# Substitutions in an antibody Fv against a SUI1 domain-containing protein

The target, a SUI1 domain-containing protein from Amniota: MSAIQNLHSFDPFADASKGDELLPGGAEDYIHIRIQQRNGRKTLTTVQGIADDYDKKKLVKAFKKKFACNGTVIEHPEYGEVIQLQGDQRKNICQFLIEIGLAKDDQLKVHGF

The starting Fv: VH: QVQLQESGPGLVKPSETLSLTCTVSGFLIDVISWHWVRQAPGKGLEWLGVIDYDEDTEYNTPFTSRLTISVDTSKNQFSLKLSSVTAADTAVYYCARRHYRALDHWGQGTLVTVSS VL: EIVLTQSPDFQSVTPKEKVTITCRASQSVSNYLHWYQQKPDQSPKLLIKHASQSLSGIPSRFSGSGSGTDFTLTINSLEAEDAATYYCQQSLSLTSTFGQGTKLEIK

This is the structural model for those sequences.
Amino acid sequence: MSAIQNLHSFDPFADASKGDELLPGGAEDYIHIRIQQRNGRKTLTTVQGIADDYDKKKLVKAFKKKFACNGTVIEHPEYGEVIQLQGDQRKNICQFLIEIGLAKDDQLKVHGF
Amino acid sequence: QVQLQESGPGLVKPSETLSLTCTVSGFLIDVISWHWVRQAPGKGLEWLGVIDYDEDTEYNTPFTSRLTISVDTSKNQFSLKLSSVTAADTAVYYCARRHYRALDHWGQGTLVTVSS
Amino acid sequence: EIVLTQSPDFQSVTPKEKVTITCRASQSVSNYLHWYQQKPDQSPKLLIKHASQSLSGIPSRFSGSGSGTDFTLTINSLEAEDAATYYCQQSLSLTSTFGQGTKLEIK
């Protein structure tokens, strides 16, 4: 599977438990950017771990305008608020988060390449 | 990167209102909270207050009757007004961004002197 | 109101020494305690957040520890450039307070 699967079967904490990262998102100040491919044609990008200091609904509005895509904030049982964007927005998100100073390059964990 | 710059008069007369503006470079002023901190000469840091992304404010207790923090999203600026100033309000005033609960970016600071 | 008390207020230190600065909170702040360095005529600079989290661009000789009410900033091998005033800050809620500061000077 070339993309990050549905949230129920995907567990970024499992990767961290192998010593890759110490804690699930937020605690290590990492932002996880994942791709999920549904039905082989539609791609979703998820953004997990943006600090609680941010209004994620307003961030999604900014992403939608800048990337010309749909998006929403979803509630995940383990990871809290997760941003979900239509399409493969991995590069766009990384560039934008660095540009606005929300994240440094070494804080971004891009999955699903 | 985010940059913050304080501006305003460096001299204010006693009993008047101190008014400062922080200009934020970027478009994120309405997605996070913004803070004011001051430092009297030779003294420590004193947190003044915050305006959050919903424009709700919280002020340090001694300032609740004199302090107003506001935001102008069209100019990407937030502001501080402190009324009825005395010499004790002479300080360097800093604006700051809260990121992961810490103040990770600060302005250069601006000295405001309260003097006749 | 949450009061933060730092110790010591002032310390004269020799280069290469290990330095510890403490911050005690009047009530638990969990791990929402941060350390700042301020050199003369400069803005404060964030060194450590969430009690012990390292930051990119901060020398590895700076480390933090503690949780709840008792926190420590450690400088493992002091450099002359570390002469500064250090502040702890709590951010348990949207409101905040600072410790009174600890001034380090080089002998």

Numbering runs sequentially along each chain. Binder residues are marked VH or VL, and all others belong to the target. Every structure and effect on binding here is computed rather than measured.

The site combines acidic loop residues (Asp29, Asp52, Asp53, Asp55) with a largely nonpolar patch formed by Tyr54 and the helical residues Lys58, Leu59, Ala62, Phe96 and Ile100. In the starting design, the first running best, CDR-H1 lies on this patch, while CDR-H3 reaches Asp53, Tyr54 and the backbone of Gly101 and Leu102.

## VH Leu28Tyr/Arg97Leu/Arg98Asn with VL Gln53Leu

In CDR-H3, VH Arg97 hydrogen-bonds to the Gly101 backbone and VH Arg98 forms a salt bridge with Asp53. VH Leu28 only grazes Leu59, as VL Gln53 does Glu28 and Asp29. The mutant is predicted to weaken binding greatly. No reliable pose emerges. Losing both arginines is a plausible cause, although no substitution is isolated.

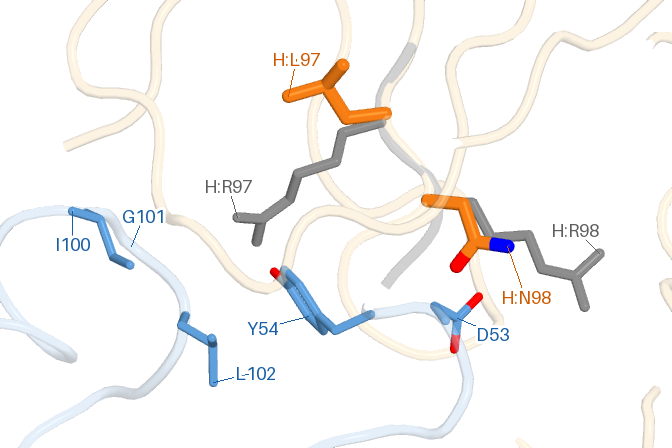
VH Arg97Leu/Arg98Asn laid onto the earlier pose near target Asp53 and Gly101, with old side chains gray, new ones orange and target residues blue. In every panel, a dashed line is a polar contact in that particular model; only those that persist from model to model count as bonds in the text.

## VH Tyr100Phe with VL Lys49Asp

VH Tyr100 of CDR-H3 rests against Asp29 and Ala51 and hydrogen-bonds to the Gly49 backbone, while framework residue VL Lys49 pairs with Asp29. Replacing both is computed to be strongly unfavorable. The binding geometry becomes uncertain. Phenylalanine lacks the hydroxyl, and aspartate probably turns an attraction to Asp29 into repulsion.

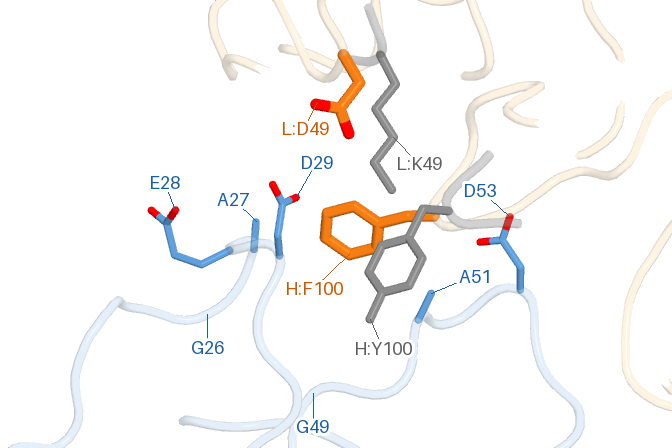
VH Tyr100Phe and VL Lys49Asp with target Asp29, Gly49 and Ala51.

## VH Leu28Lys

VH Leu28, in CDR-H1, makes only glancing contact with Leu59. Lysine here is predicted to be deleterious. The Fv has no dependable placement, perhaps because a charge is poorly accommodated beside the nonpolar patch.

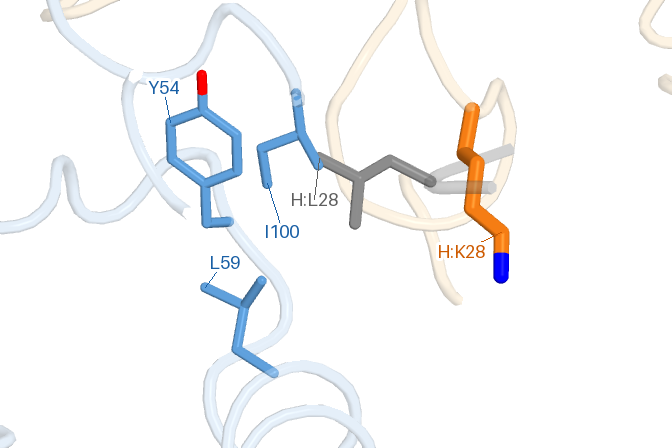
VH Leu28Lys with target Tyr54, Leu59 and Ile100.

## VH Arg97Ser/Arg98Met

These substitutions replace only the arginines that engage Gly101 and Asp53. Predicted binding weakens sharply, and no clear pose remains. At least one arginine therefore appears important, presumably because neither replacement offers a long, positively charged hydrogen-bond donor.

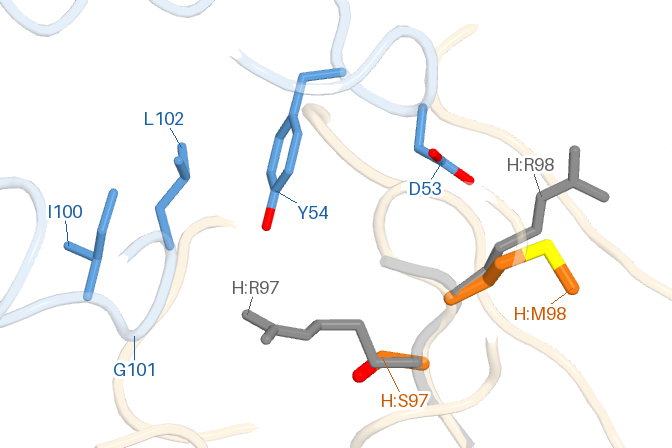
VH Arg97Ser/Arg98Met laid onto the earlier pose near target Asp53 and Gly101.

## VH Ile32Asn/Asp54Tyr

VH Ile32 of CDR-H1 lies against Asp53 and Tyr54, and VH Asp54 of CDR-H2 sits near the like-charged Asp55. The pair is computed to be highly unfavorable, leaving the pose unresolved. Any relief of repulsion may be outweighed by lost isoleucine packing or by the bulk of tyrosine.

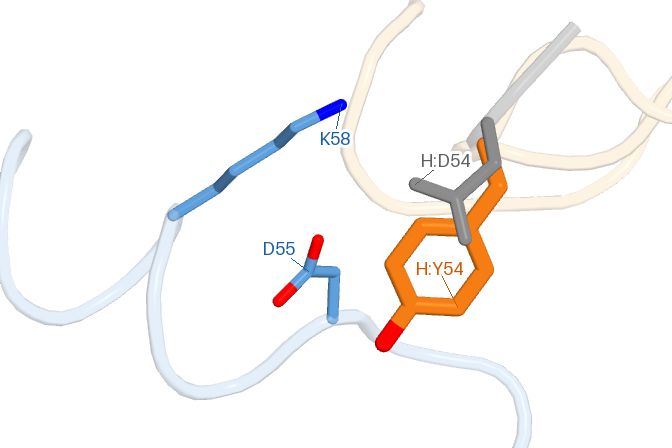
VH Asp54Tyr laid onto the earlier pose near target Asp55 and Lys58.

## VH Phe27Ser

The ring of VH Phe27, in CDR-H1, leans on Ile100. Serine is predicted to strengthen binding, and this mutant becomes the running best. The new side chain hardly reaches Ile100, but neighboring VH Gly26 gains a backbone-to-backbone hydrogen bond with Gly101. Removing the ring may let the loop settle closer to the target.

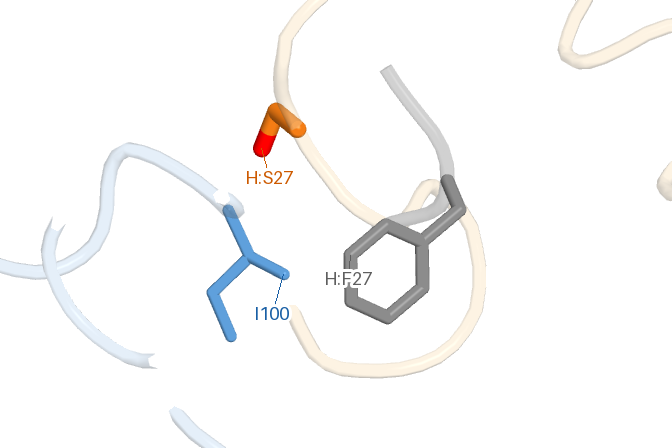
VH Phe27Ser beside target Ile100, with the old binder laid onto the new pose.

## VH Asp30Glu

VH Asp30 of CDR-H1 hydrogen-bonds to Lys58 through its backbone. The substitution is predicted to be neutral and is not kept. Glutamate makes the same bond, as expected of a main-chain interaction.

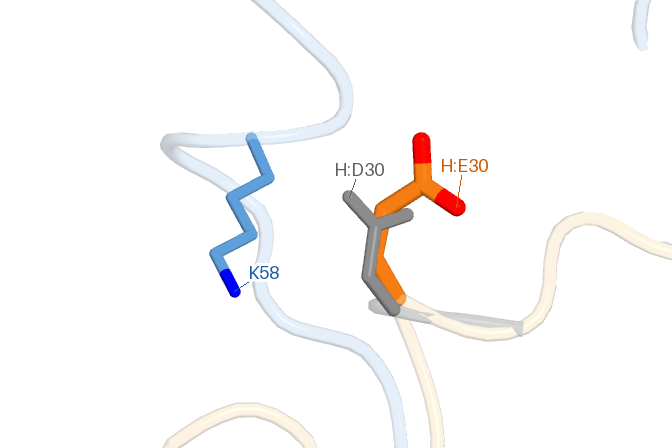
VH Asp30Glu beside target Lys58.

## VH Val31Ile/His99Gln

VH Val31 of CDR-H1 contacts Tyr54, Lys58 and Leu59. VH His99 of CDR-H3 lies against Tyr54 and hydrogen-bonds to it and to the Leu102 backbone. Together the substitutions are computed to be unfavorable. Glutamine preserves the histidine's contacts, whereas isoleucine loses Lys58 and Leu59, which suggests, without proving, a poorer fit at VH position 31.

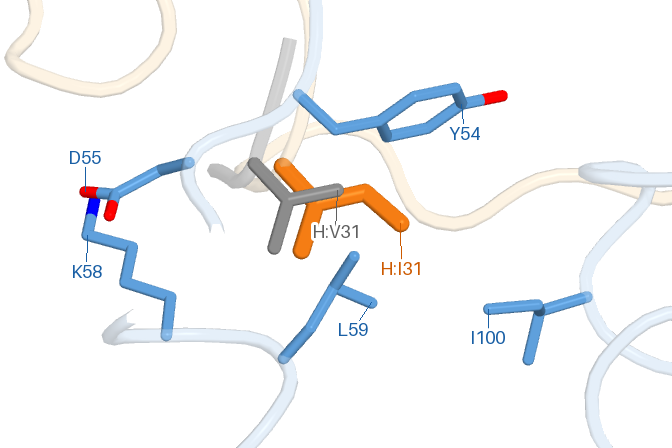
VH Val31Ile with target Tyr54, Lys58 and Leu59.

## VH Ile32Met/Tyr53Met

VH Ile32 touches Asp53 and Tyr54, while VH Tyr53 of CDR-H2 touches Tyr54 and Asp55. The two methionines are predicted to weaken binding. VH Met53 retains its contacts, but VH Met32 loses Asp53, VH Val31 loses Tyr54 and VH His99 loses its bond to Leu102. New contacts from VH Ser27 to Ile100 and VH Leu28 to Phe96 apparently fail to compensate.

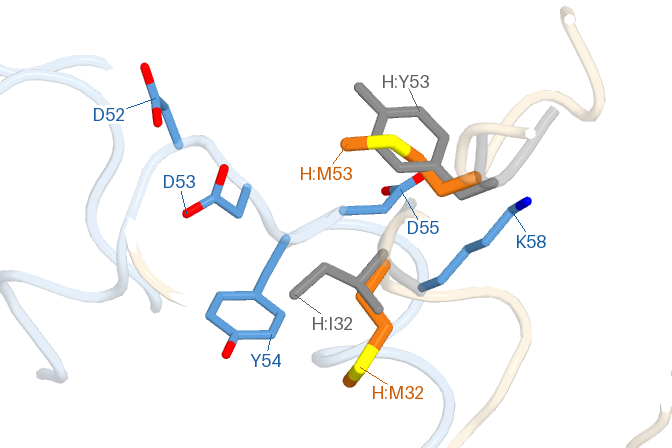
VH Ile32Met/Tyr53Met with target Asp53, Tyr54 and Asp55.

## VH Asp30Ser/Ile32Lys/Tyr100Lys/Arg101Tyr

In the running best, VH Arg101 of CDR-H3 forms a salt bridge with Asp52, and its backbone, like that of VH Tyr100, bonds to Asp53. VH Asp30 meets Lys58, and VH Ile32 meets Asp53 and Tyr54. This mutant is predicted to be severely deleterious. Without a trustworthy pose the cause is unclear, but adding lysines near an acidic surface seems no substitute for specific contacts.

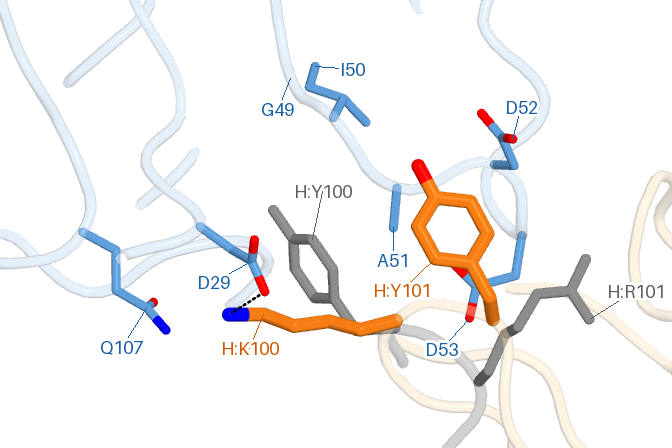
VH Tyr100Lys/Arg101Tyr with target Asp29, Asp52 and Asp53.

## VH Ser27Phe with VL Ser96Thr

VH Ser27 just brushes Ile100, and VL Ser96 of CDR-L3 has no stable target contact. The combination is computed to be unfavorable. The restored ring contacts Tyr54, Ile100 and Leu102, but the VH Gly26 bond to Gly101, VH Leu28 packing against Ile100 and the VH Arg101 salt bridge all disappear. Extra local packing seems to come at the expense of the wider interface.

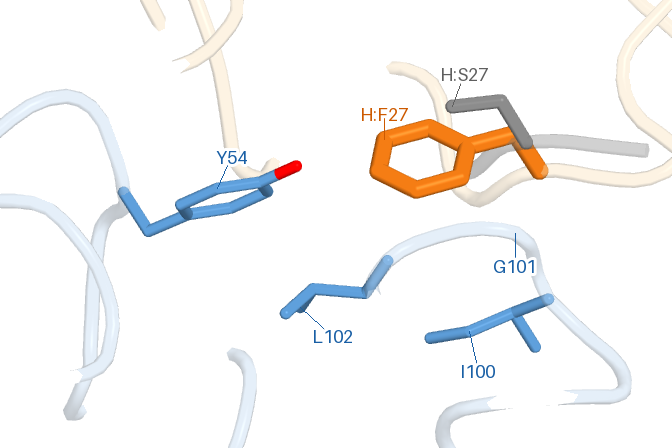
VH Ser27Phe with target Tyr54, Ile100 and Leu102.

## VH Val31Trp with VL Leu55Met

Besides touching Tyr54, Lys58 and Leu59, VH Val31 shares a backbone hydrogen bond with Asp55. VL Leu55 of CDR-L2 makes no persistent contact. The mutant is predicted to be beneficial, and both substitutions enter the running best.

Tryptophan keeps the valine's packing and extends it to Ala62, Phe96 and Ile100, while VH Leu28 gains a backbone bond with Ile100. Several contacts are lost, including the backbone bonds from VH position 31 to Asp55 and VH Gly26 to Gly101. Coverage of the nonpolar patch by the broad indole is the likeliest benefit, though it is not tested separately.

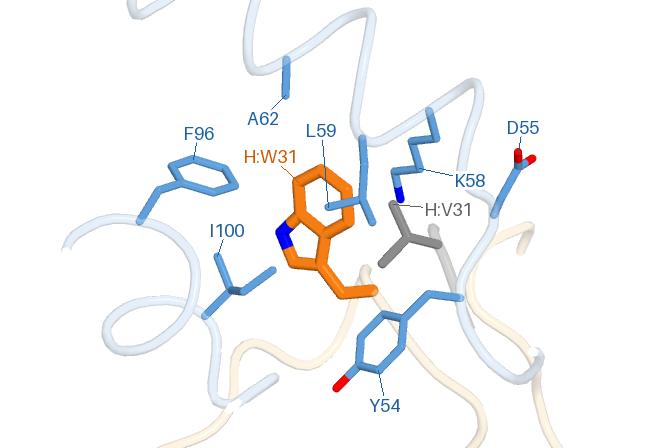
VH Val31Trp with target Tyr54, Lys58, Leu59, Ala62, Phe96 and Ile100.

## VH Tyr53Leu

VH Tyr53 now rests only against Asp55. Leucine is predicted to weaken binding. It touches the same residue, so the contacts do not explain the difference.

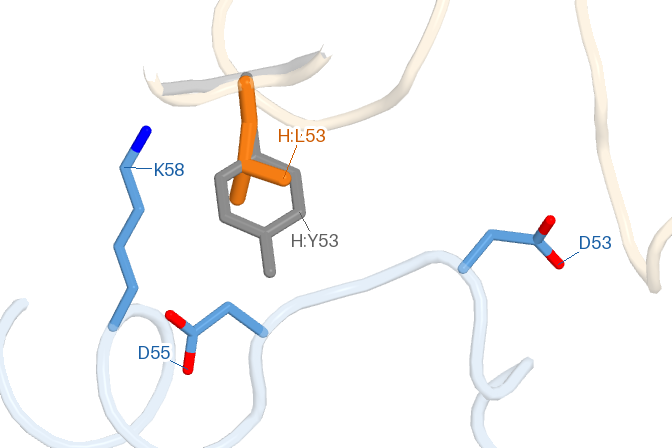
VH Tyr53Leu near target Asp55 and Lys58, with the old binder laid onto the new pose.

## VH Arg98Tyr/His99Met

VH Arg98 pairs with Asp53, and VH His99 bonds to Tyr54 and Leu102. The computed effect is very unfavorable, and the complex cannot be modelled with confidence. Tyrosine has no positive charge and methionine is a poor hydrogen-bond partner, so either loss could be responsible.

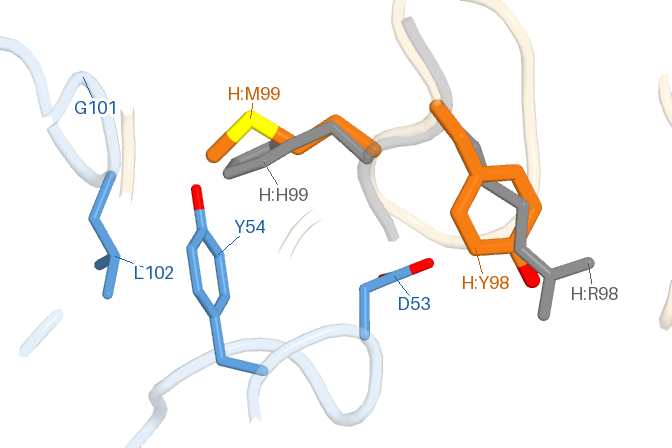
VH Arg98Tyr/His99Met laid onto the earlier pose near target Asp53, Tyr54 and Leu102.

## VL Ser96Thr

VL Ser96 has no lasting contact with the target. Threonine leaves predicted binding essentially unchanged and is not adopted. It makes no steady contact either, which points to VH Ser27Phe as the liability in their earlier pairing.

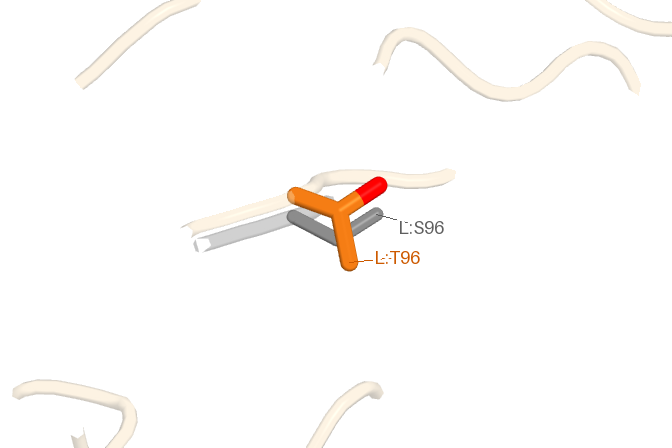
VL Ser96Thr, with no target residue close enough to be drawn.

## VL Lys49Arg

VL Lys49 forms the salt bridge to Asp29. Arginine is predicted to be neutral, so lysine stays. The bridge persists, suggesting that charge matters more here than side-chain shape.

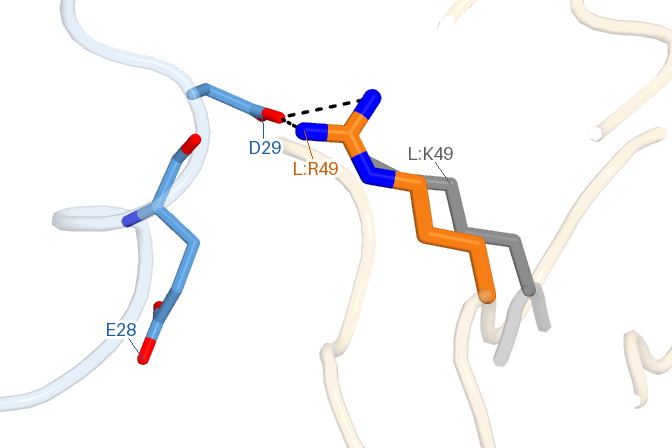
VL Lys49Arg with target Glu28 and Asp29.

## VH Asp30Glu/His99Gln with VL Ser93Gly/Ser96Thr

VH Asp30 bonds to Lys58 and VH His99 to Tyr54 and Leu102, while neither CDR-L3 serine steadily engages the target. The set is computed to be favorable and becomes the running best. Both new VH residues preserve the old contacts, and VH Tyr100 loses its bond to Gly49. These contacts leave the gain unexplained, and no single substitution can be credited.

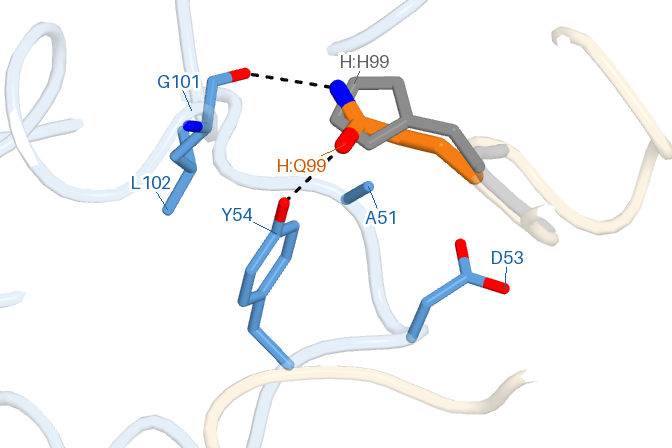
VH His99Gln with target Tyr54 and Leu102.

## VH Ser27Gln/Trp31Tyr/Gln99Phe/Tyr100Phe

VH Ser27 skims Ile100 and Gly101, VH Trp31 covers the nonpolar patch, VH Gln99 bonds to Tyr54 and Leu102, and VH Tyr100 lies against Asp29 and Ala51. A large loss of binding is predicted, with no well-defined pose. A smaller ring at VH position 31 and lost hydrogen bonds at VH position 99 may both contribute.

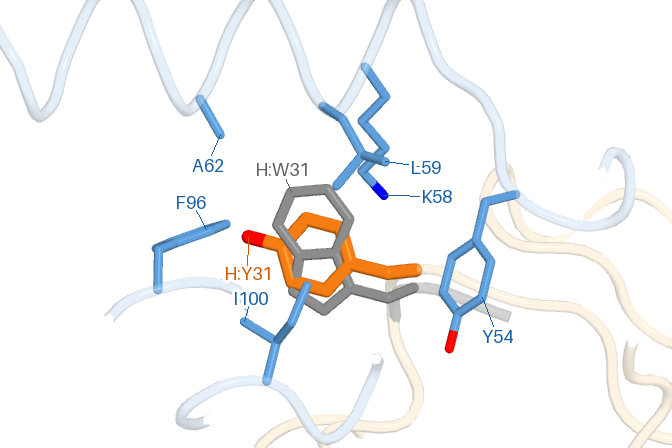
VH Trp31Tyr with target Tyr54, Leu59, Phe96 and Ile100.

## The resulting design

The overall best carries VH Phe27Ser/Asp30Glu/Val31Trp/His99Gln and VL Leu55Met/Ser93Gly/Ser96Thr. It is predicted to bind far better than the starting Fv, and its interface is modelled with moderate confidence.

The final Fv: VH: QVQLQESGPGLVKPSETLSLTCTVSGSLIEWISWHWVRQAPGKGLEWLGVIDYDEDTEYNTPFTSRLTISVDTSKNQFSLKLSSVTAADTAVYYCARRQYRALDHWGQGTLVTVSS VL: EIVLTQSPDFQSVTPKEKVTITCRASQSVSNYLHWYQQKPDQSPKLLIKHASQSMSGIPSRFSGSGSGTDFTLTINSLEAEDAATYYCQQSLGLTTTFGQGTKLEIK

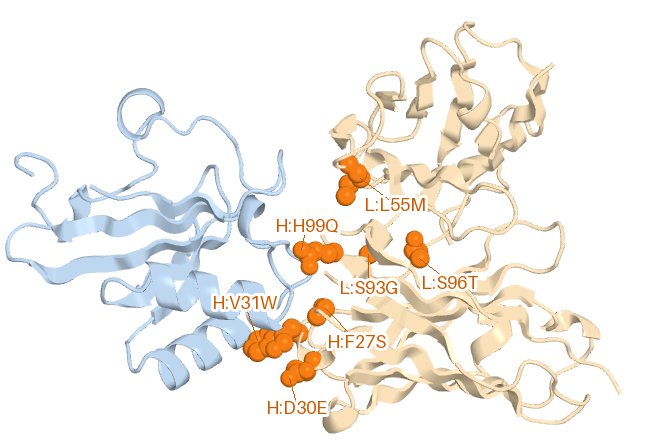
The whole final complex, with the target pale blue, the binder pale orange and side chains that differ from the start as orange spheres.

## What the target wants from a binder

Over the nonpolar patch, the predictions favor tryptophan at VH position 31, flanked by VH Leu28 and VH Ile32, with a small residue at VH position 27. Tyrosine is preferred to leucine at VH position 53.

Along the target's loops, they favor well-placed positive charges: VH Arg98 for Asp53, VH Arg101 for Asp52, lysine or arginine at VL position 49 for Asp29, and VH Arg97 for the Gly101 backbone. VH position 99 suits a hydrogen-bonding residue such as glutamine or histidine, and VH Tyr100 adds packing against Asp29 and Ala51.

The predictions argue against phenylalanine at VH position 27 and lysine at VH position 28. They also disfavor an acid at VL position 49 and removal of the CDR-H3 charges and hydrogen bonds, although those lessons rest on mutants with several substitutions.